# Designing a minibinder for a CENP-V/GFA domain-containing protein

The target is a CENP-V/GFA domain-containing protein from Sphingomonadales.

Target sequence: MIGGQCLCGQVAVAISRRPDCINMCNCRLCRATGAAWGYFDRSEVTVTGPTAQFVRSDLDDPWLTINFCPRCGSTTHYDATPAHPSDRLGVNTRLFAQDALDGIPVTYQDGRAVMTEDDDFVTTGSGVIGDGKAF

Starting binder: QNLRSVERKIRRLARLILGTQGFDPEKAIRAIQRLMRVVRQKMSSADSRKMMKPLQKLLKAVEGSSDDIVSAFQEVLDLFEELQ

The predicted pose of the binder on its target:
């Protein structure tokens, strides 16, 4: 298990394995949260502590529920909304120590035009954790 | 597990690689990258890990203008069908 925490420490996120890839996107959600997403099965993630939830009110048919620490504001993970069920979670990998993630591939995505779950992201680059450009 | 988005990306890629129009490697690279993204997001961790190997081979084949492109794409198709 690899452990990460929100800034104040009251929310902890444990993952059972390193993410295979980290996605860094410039869509409105990712710019506002600062999150860098790793994707996991629900069974691979344990979240402990109090979280608050936000579903994007600026979208007609939001597909993600964003979780964050209500004390410090750190984004922890997202889950699917009930209308768009999925067993996959997004975890904010910025919660983990960098040395726990070193060498993991990063993809950079342009998501500025994405308005629905089916819209396409555009890959704009790649990197690795620890390369001085990703975190 | 709703894999319709993965199926759509695979069908688009099939049209670009196997279609009768001239091959456009930049469109194919983008389509492969889009497919890789939805595979990571929508398929289980185990299945996405299996899919990434032939997808990375296919991407490399397209980037290098290799004679292997069609056979690499067939590996992607065969694996996706196996995982259904």
């Amino acid at each position: 298990m690899i452990g990460g925490q929100c800034l104040c420490g009251q929310v902890a996120v444990a993952i059972s394995r390193r993410p295979d890839c980290i996605n860094m996107c410039n869509c409105r959600l990712c710019r506002a949260t600062g999150a860098a997403w790793g994707y996991f099965d629900r069974s691979e993630v344990t979240v402990t502590g109090p979280t608050a939830q936000f579903v994007r009110s600026d979208l007609d048919d939001p597909w993600l529920t964003i979780n964050f620490c209500p004390r410090c504001g750190s984004t922890t993970h997202y889950d699917a909304t009930p209308a768009h069920p999925s067993d996959r979670l997004g975890v904010n990998t910025r919660l983990f120590a960098q040395d726990a993630l070193d060498g993991i591939p990063v993809t950079y995505q342009d998501g500025r035009a994405v308005m629905t779950e089916d819209d396409d992201f555009v890959t704009t680059g790649s990197g690795v954790i620890g390369d001085g450009k990703a975190f | 597990q709703n894999l319709r988005s993965v199926e759509r990306k695979i069908r688009r890629l099939a049209r670009l690689i196997l279609g009768t129009q001239g091959f456009d490697p930049e469109k194919a690279i983008r389509a492969i990258q889009r497919l890789m993204r939805v595979v990571r997001q929508k398929m289980s961790s185990a299945d996405s890990r299996k899919m990434m190997k032939p997808l990375q081979k296919l991407l490399k084949a397209v980037e290098g203008s290799s004679d292997d492109i069609v056979s690499a794409f067939q590996e992607v198709l065969d694996l996706f069908e196996e995982l259904q």

All structures and binding outcomes here are computed predictions, and none comes from a laboratory measurement.

## Helices 2 and 3 and the loop between them

What happens when the starting binder, our first baseline, takes K42→R in helix 2 and R49→E in helix 3?

Prediction: The modelled interface is about as good as before, so the baseline stays. R42 keeps lysine's salt bridge to target E117. E49 gives up arginine's salt bridge to target D20 but also ends its like-charge encounter with target R17. Binder R40 now pairs with D20, which may compensate.

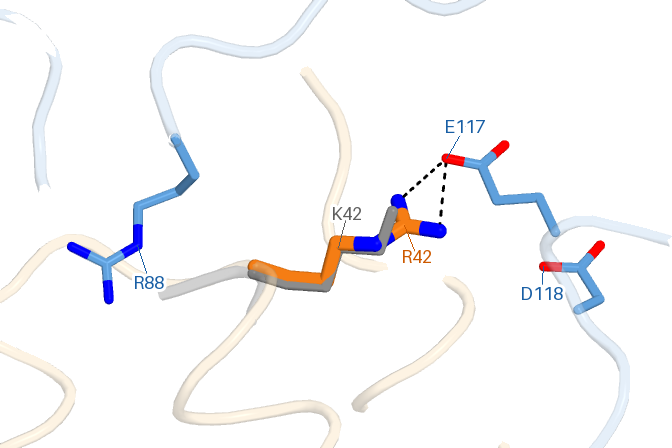
K42→R near target R88, E117 and D118, with the old side chain gray, the new one orange and target residues blue. Here and below, any dashes link polar atoms that lie close in one sampled model; some don't hold up in repeat predictions, and the text doesn't count them.

What does Q33→H do in helix 2?

Prediction: Predicted binding hardly moves, and the mutation is set aside. Histidine rests against target T123 just as glutamine does.

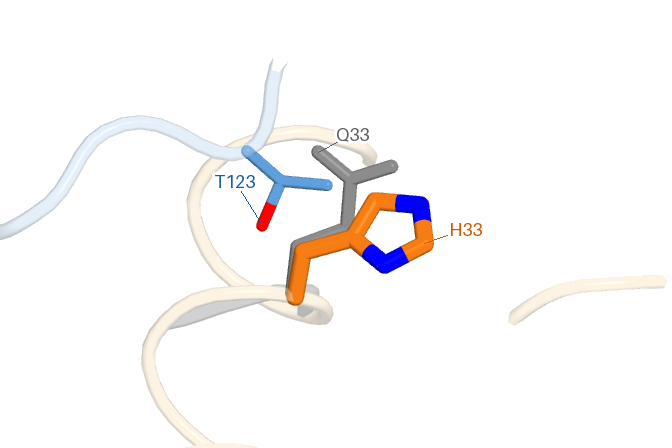
Q33→H beside target T123.

How does Q33→Y fare together with S44→H, in the loop after helix 2?

Prediction: This variant is level with the baseline and is not kept. Y33 only grazes target T123, while H44 packs and hydrogen-bonds with target D41, which serine scarcely reaches. Binder Q41 trades its hydrogen bond to target Y39 for a backbone one with target R88. Gains and losses may cancel.

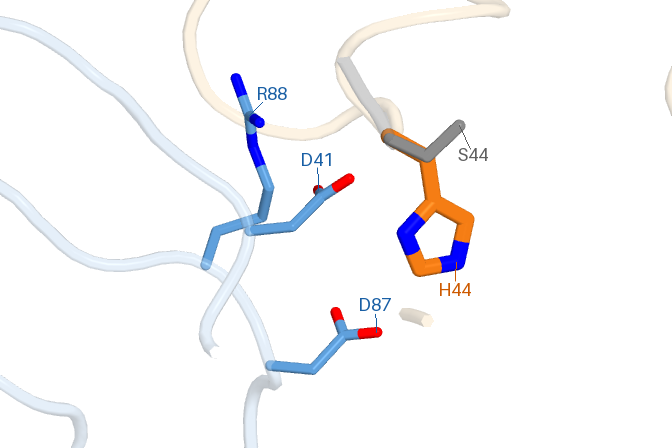
S44→H near target D41, D87 and R88.

What follows from Q41→N in helix 2?

Prediction: The variant is a far poorer predicted binder and is dropped. Glutamine packs on target Y39 and hydrogen-bonds to it, whereas with asparagine the binder cannot be placed reliably. The amide is the same but sits one carbon closer to the backbone, so reach may be what matters.

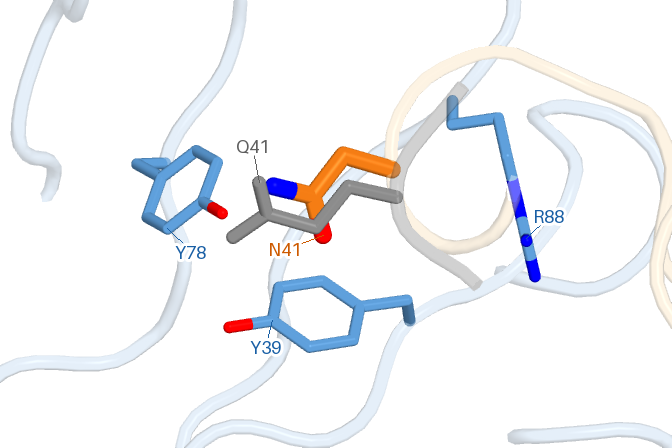
Q41→N with target Y39, Y78 and R88.

And if Q33→H is paired with S45→T in helix 3?

Prediction: The modelled interface improves, and both mutations enter the baseline. Threonine retains serine's hydrogen bonds to target R17, E44 and R88 and its backbone bond to target D41. With its extra methyl group, it also packs against R17 and E44. H33 still lies on target T123, and binder R8 gains packing on target D118. Since Q33→H alone makes little difference, T45 is the likelier source of the gain, though it is not tested by itself.

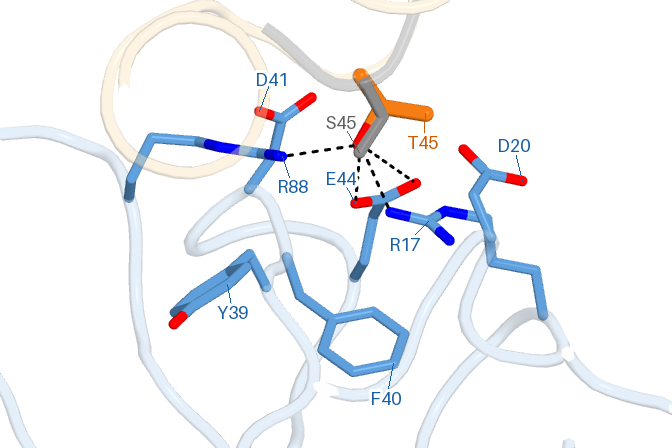
S45→T among target R17, D41, E44 and R88.

What about K57→A, further along helix 3?

Prediction: The modelled interface holds steady, and K57 stays. Neither side chain makes a lasting contact with the target.

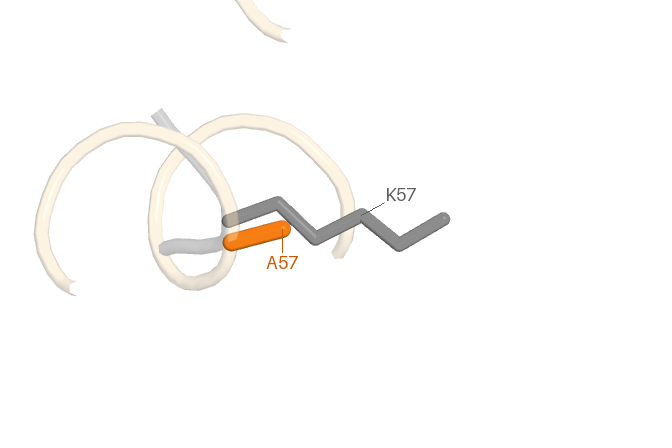
K57→A, with no target residue close enough to draw.

## Helix 1 and the binding face of helices 2 and 3

How does the binder respond to K9→E in helix 1 with R34→A in helix 2?

Prediction: It becomes a poorer predicted binder, so neither mutation is kept. Both original residues form salt bridges with target D120. Now A34 loses contact, and E9 puts a negative charge beside that aspartate. Binder H33 also leaves target T123, and new bonds from binder R4 and R8 to target D118 apparently cannot compensate. Either mutation, or both, could be responsible.

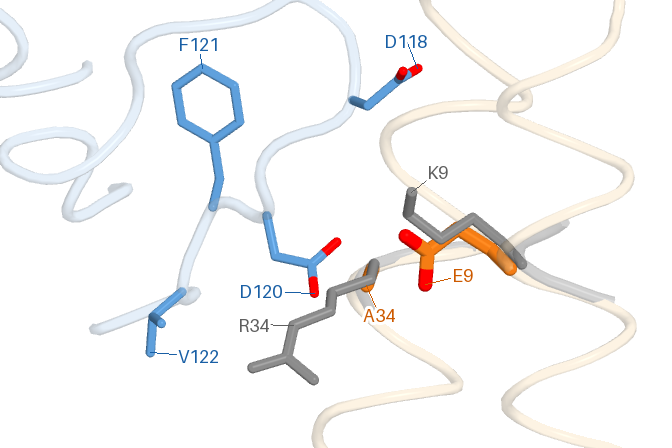
K9→E and R34→A near target D118, D120, F121 and V122.

What does Q41→M do in helix 2?

Prediction: Little changes in predicted binding, and the baseline stands. In this baseline glutamine only packs on target Y39, and methionine does the same. Set beside the asparagine result, this suggests that length matters more than the amide.

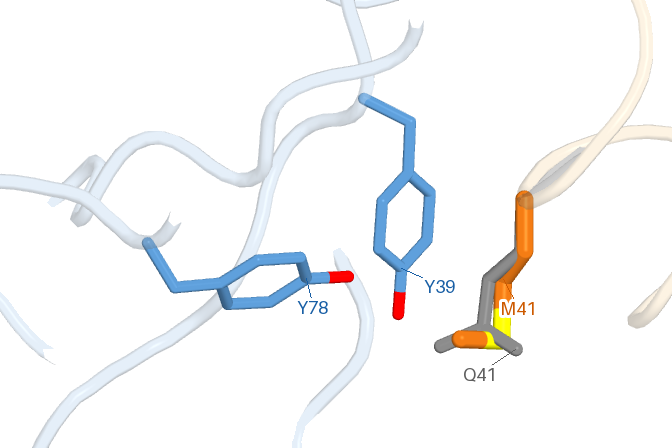
Q41→M beside target Y39 and Y78.

How does K9→Y fare in helix 1?

Prediction: The modelled interface deteriorates, and lysine is retained. Tyrosine packs on target D120 and hydrogen-bonds to it, but a neutral ring cannot form lysine's salt bridge, which probably explains the loss. Binder R8 and H33 also lose their packing on target D118 and T123, respectively.

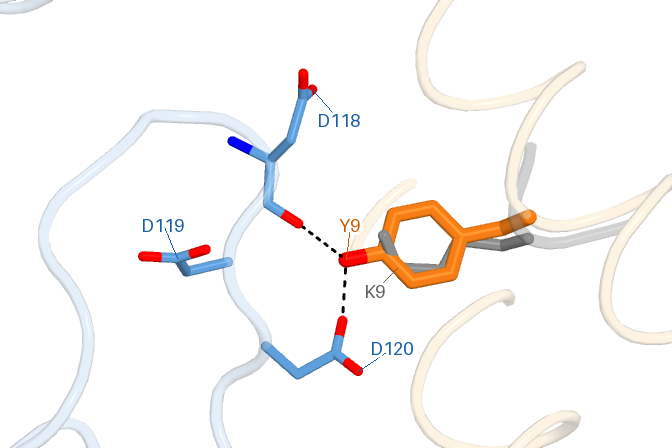
K9→Y near target D118, D119 and D120.

What comes of R49→Y in helix 3?

Prediction: A poorer predicted binder results, and it is discarded. Tyrosine packs on target R17 and D20 and hydrogen-bonds to R17, but forfeits the salt bridge to D20. Binder R40 picks up that pairing, while binder H33 slips off target T123. Lost charge is an incomplete explanation, because the earlier variant containing E49 also lacks this bridge and holds level.

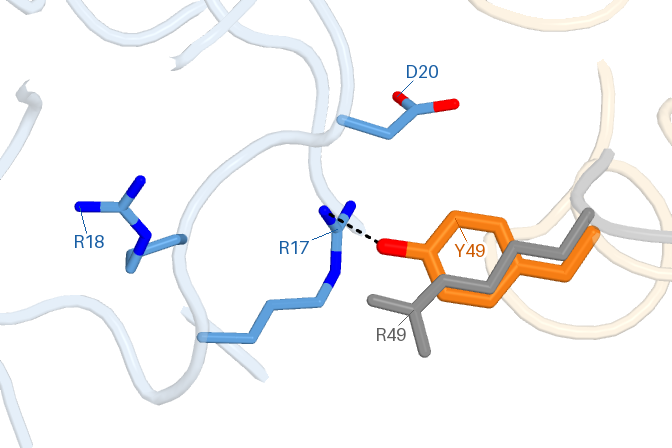
R49→Y beside target R17, R18 and D20.

What happens with R37→H in helix 2?

Prediction: This is a better predicted binder, and it becomes the baseline. Both side chains pack on target F121, so the contacts alone do not explain the gain. A compact aromatic ring may suit the phenylalanine better than a long, flexible, charged chain.

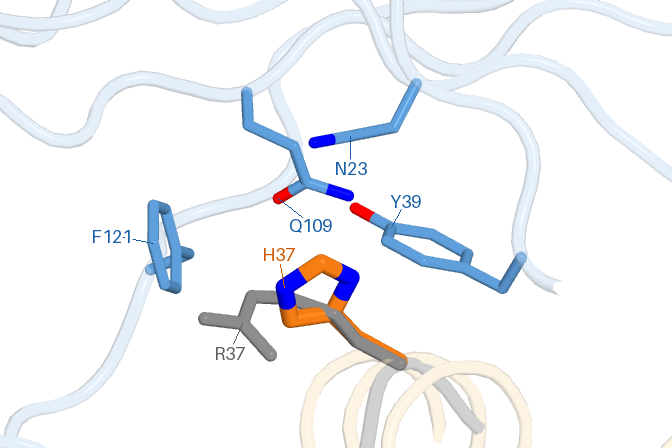
R37→H with target N23, Y39, Q109 and F121.

With H37 in place, what does Q41→M do?

Prediction: The modelled interface is essentially unchanged in quality, so Q41 remains. Methionine now touches target F121 as well as Y39, an added contact that brings no clear benefit.

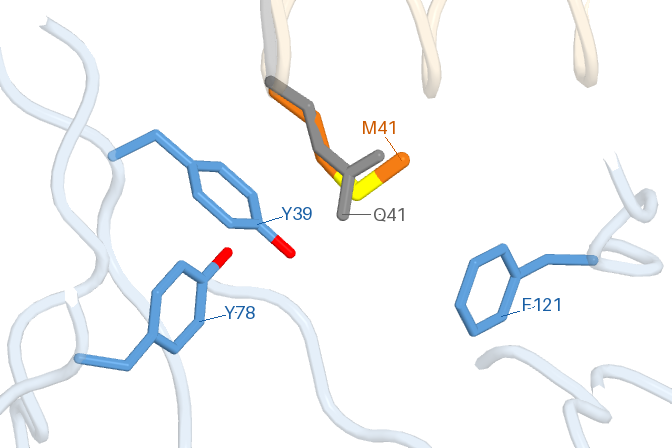
Q41→M near target Y39, Y78 and F121.

## Helix 1 and positions around the bundle

What is the effect of A14→E in helix 1 with L77→S in helix 4?

Prediction: Predicted binding stays about the same, and neither is adopted. Both positions lack steady target contacts before and after. Swapping leucine for serine could still affect the binder's own stability, which this outcome does not settle.

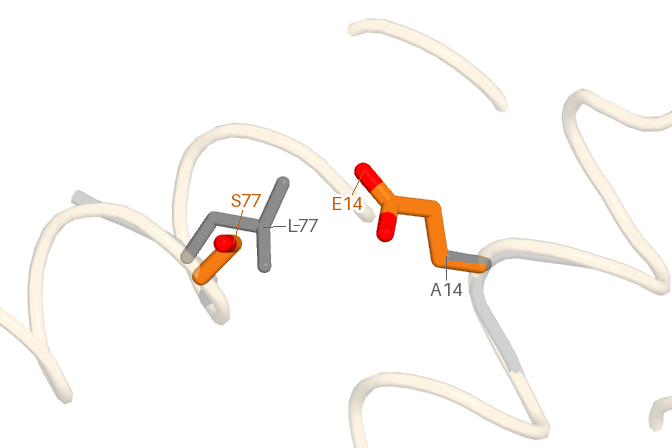
A14→E and L77→S, with no target residue close enough to draw.

How does K9→R in helix 1 fare alongside T20→D in a loop?

Prediction: The variant is neither a better nor a poorer predicted binder, and the baseline is unchanged. R9 preserves the salt bridge to target D120, consistent with a preference for positive charge, and hydrogen-bonds to the backbone of target E117. Binder position 20 stays out of contact. Elsewhere, binder R34 reaches target F121 and binder Q41 reaches target W63 and Y78, while binder K42 loses its packing on E117.

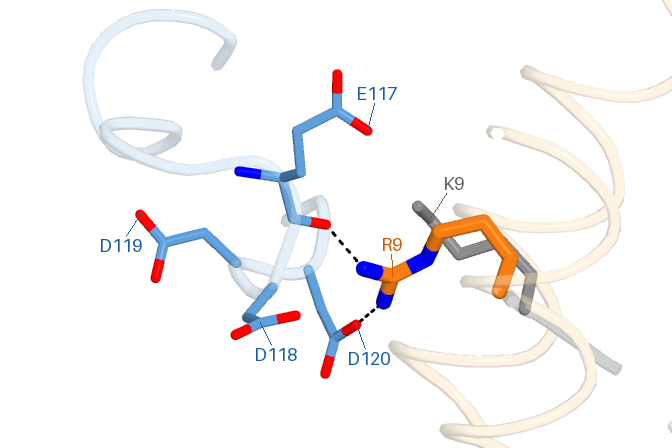
K9→R beside target E117, D118, D119 and D120.

What about R8→N in helix 1 with K42→D in helix 2?

Prediction: The modelled interface deteriorates, and both are rejected. The salt bridges from R8 to target D118 and from K42 to target E117 vanish, and the shorter replacements only brush the target. Binder H37 shifts from target F121 to N23 and Y39, binder H33 leaves target T123, and binder N2 meets target W63. Removing positive charge opposite an acidic loop is a plausible cause, though the mutations cannot be judged separately.

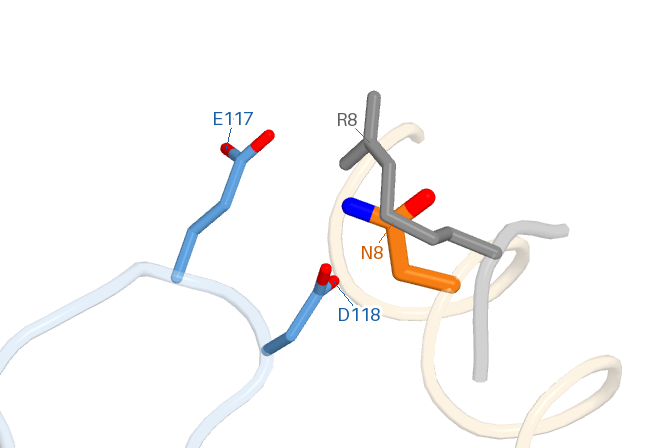
R8→N near target E117 and D118.

## The junction of helices 2 and 3

What does T45→D do in helix 3?

Prediction: The modelled interface deteriorates sharply, so T45 stays. No dependable bound arrangement emerges to replace threonine's hydrogen bonds and packing. Aspartate might seem suited to target R17 and R88, but target D41 and E44 are also close and may repel it. Unlike a hydroxyl, its carboxylate cannot donate a hydrogen bond.

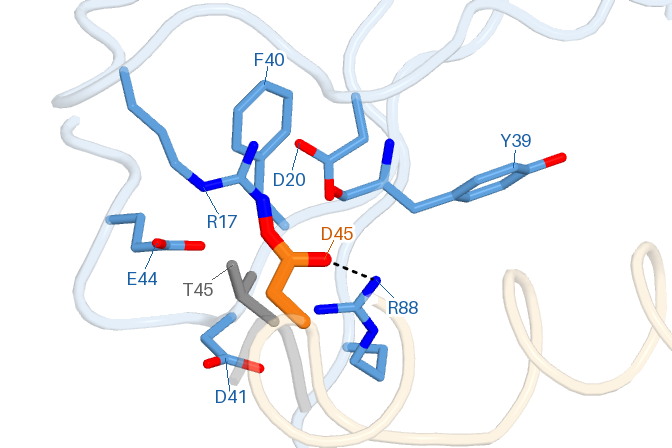
T45→D among target R17, D20, D41, E44 and R88.

How does R40→Q fare in helix 2?

Prediction: Predicted binding is much the same, and R40 is retained. Glutamine keeps both the packing on target C21 and the backbone hydrogen bond with target R88, neither of which requires a charge.

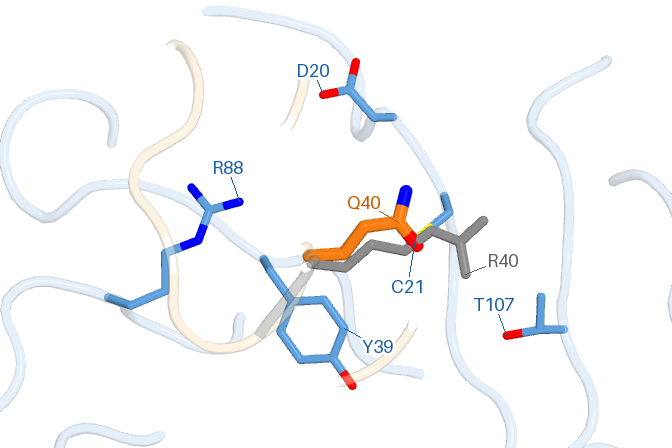
R40→Q near target C21, Y39 and R88.

And T45→H in helix 3?

Prediction: The variant is a much poorer predicted binder and is not kept. Histidine still engages target R17 and D41 and adds a hydrogen bond to target D20, but loses threonine's bonds to target E44 and R88. Its ring is probably too bulky to take the hydroxyl's place.

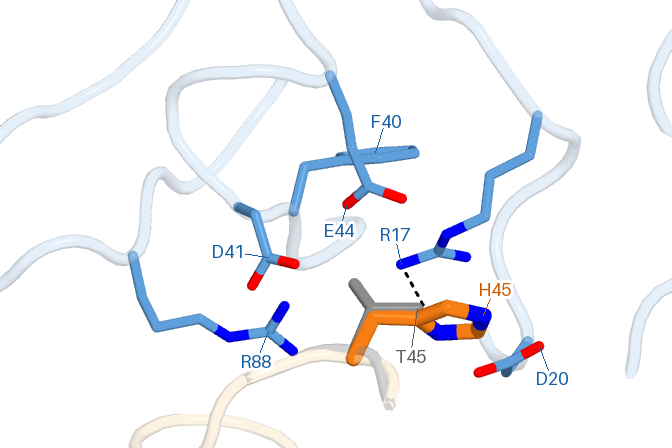
T45→H among target R17, D20, D41, E44 and R88.

What happens when K42→R in helix 2 is combined with M43→K in the adjoining loop?

Prediction: The modelled interface deteriorates greatly, and the baseline stands. In the baseline, K42 pairs with target E117 and M43 makes a backbone hydrogen bond with target R88, but the variant finds no convincing placement. R42 is tolerated in an earlier variant, so suspicion falls on K43, perhaps for bringing positive charge near R88. That mutation is not tested alone.

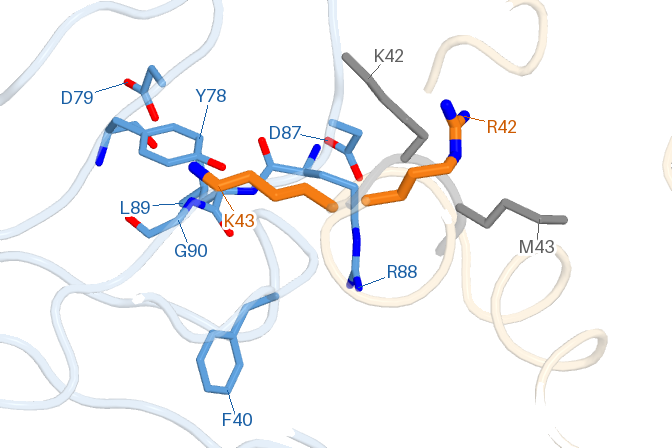
K42→R and M43→K, with the variant laid onto the earlier design's pose, near target F40, Y78, D87 and R88.

## What the target asks of a binder

The best design carries Q33→H, R37→H and S45→T. It is a far better predicted binder than the start, and its interface is modelled with confidence.

Final binder: QNLRSVERKIRRLARLILGTQGFDPEKAIRAIHRLMHVVRQKMSTADSRKMMKPLQKLLKAVEGSSDDIVSAFQEVLDLFEELQ

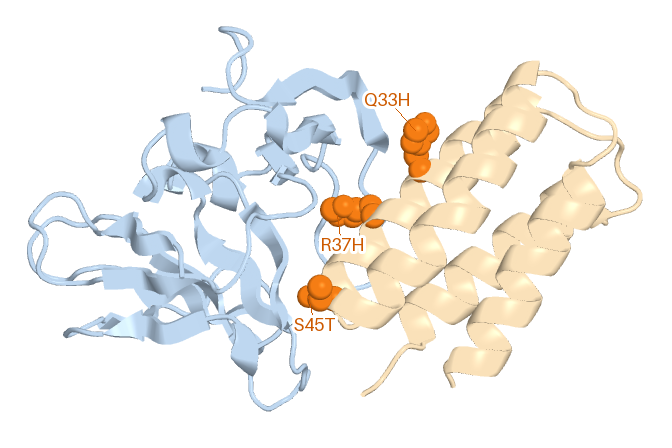
The final complex, with the target pale blue, the binder pale orange and side chains that differ from the start as orange spheres.

The predictions favor a small hydroxyl side chain at binder position 45, preferably threonine, among target R17, E44 and R88. They favor positive charge facing the target's acidic loop: binder R8 at D118, K42 at E117, and K9 and R34 at D120. Much of that evidence comes from paired mutations.

Along helix 2, the models prefer histidine at 37 against target F121, and glutamine or methionine at 41 to reach target Y39. Binder positions 33 and 40 accept alternatives that keep their packing on target T123 and C21, respectively. Binder M43 and R49 are best left in place.

The predictions argue against aspartate or histidine at 45, asparagine at 41, tyrosine at 9 or 49, the R42 and K43 combination, and stripping positive charge from the face that meets the acidic loop.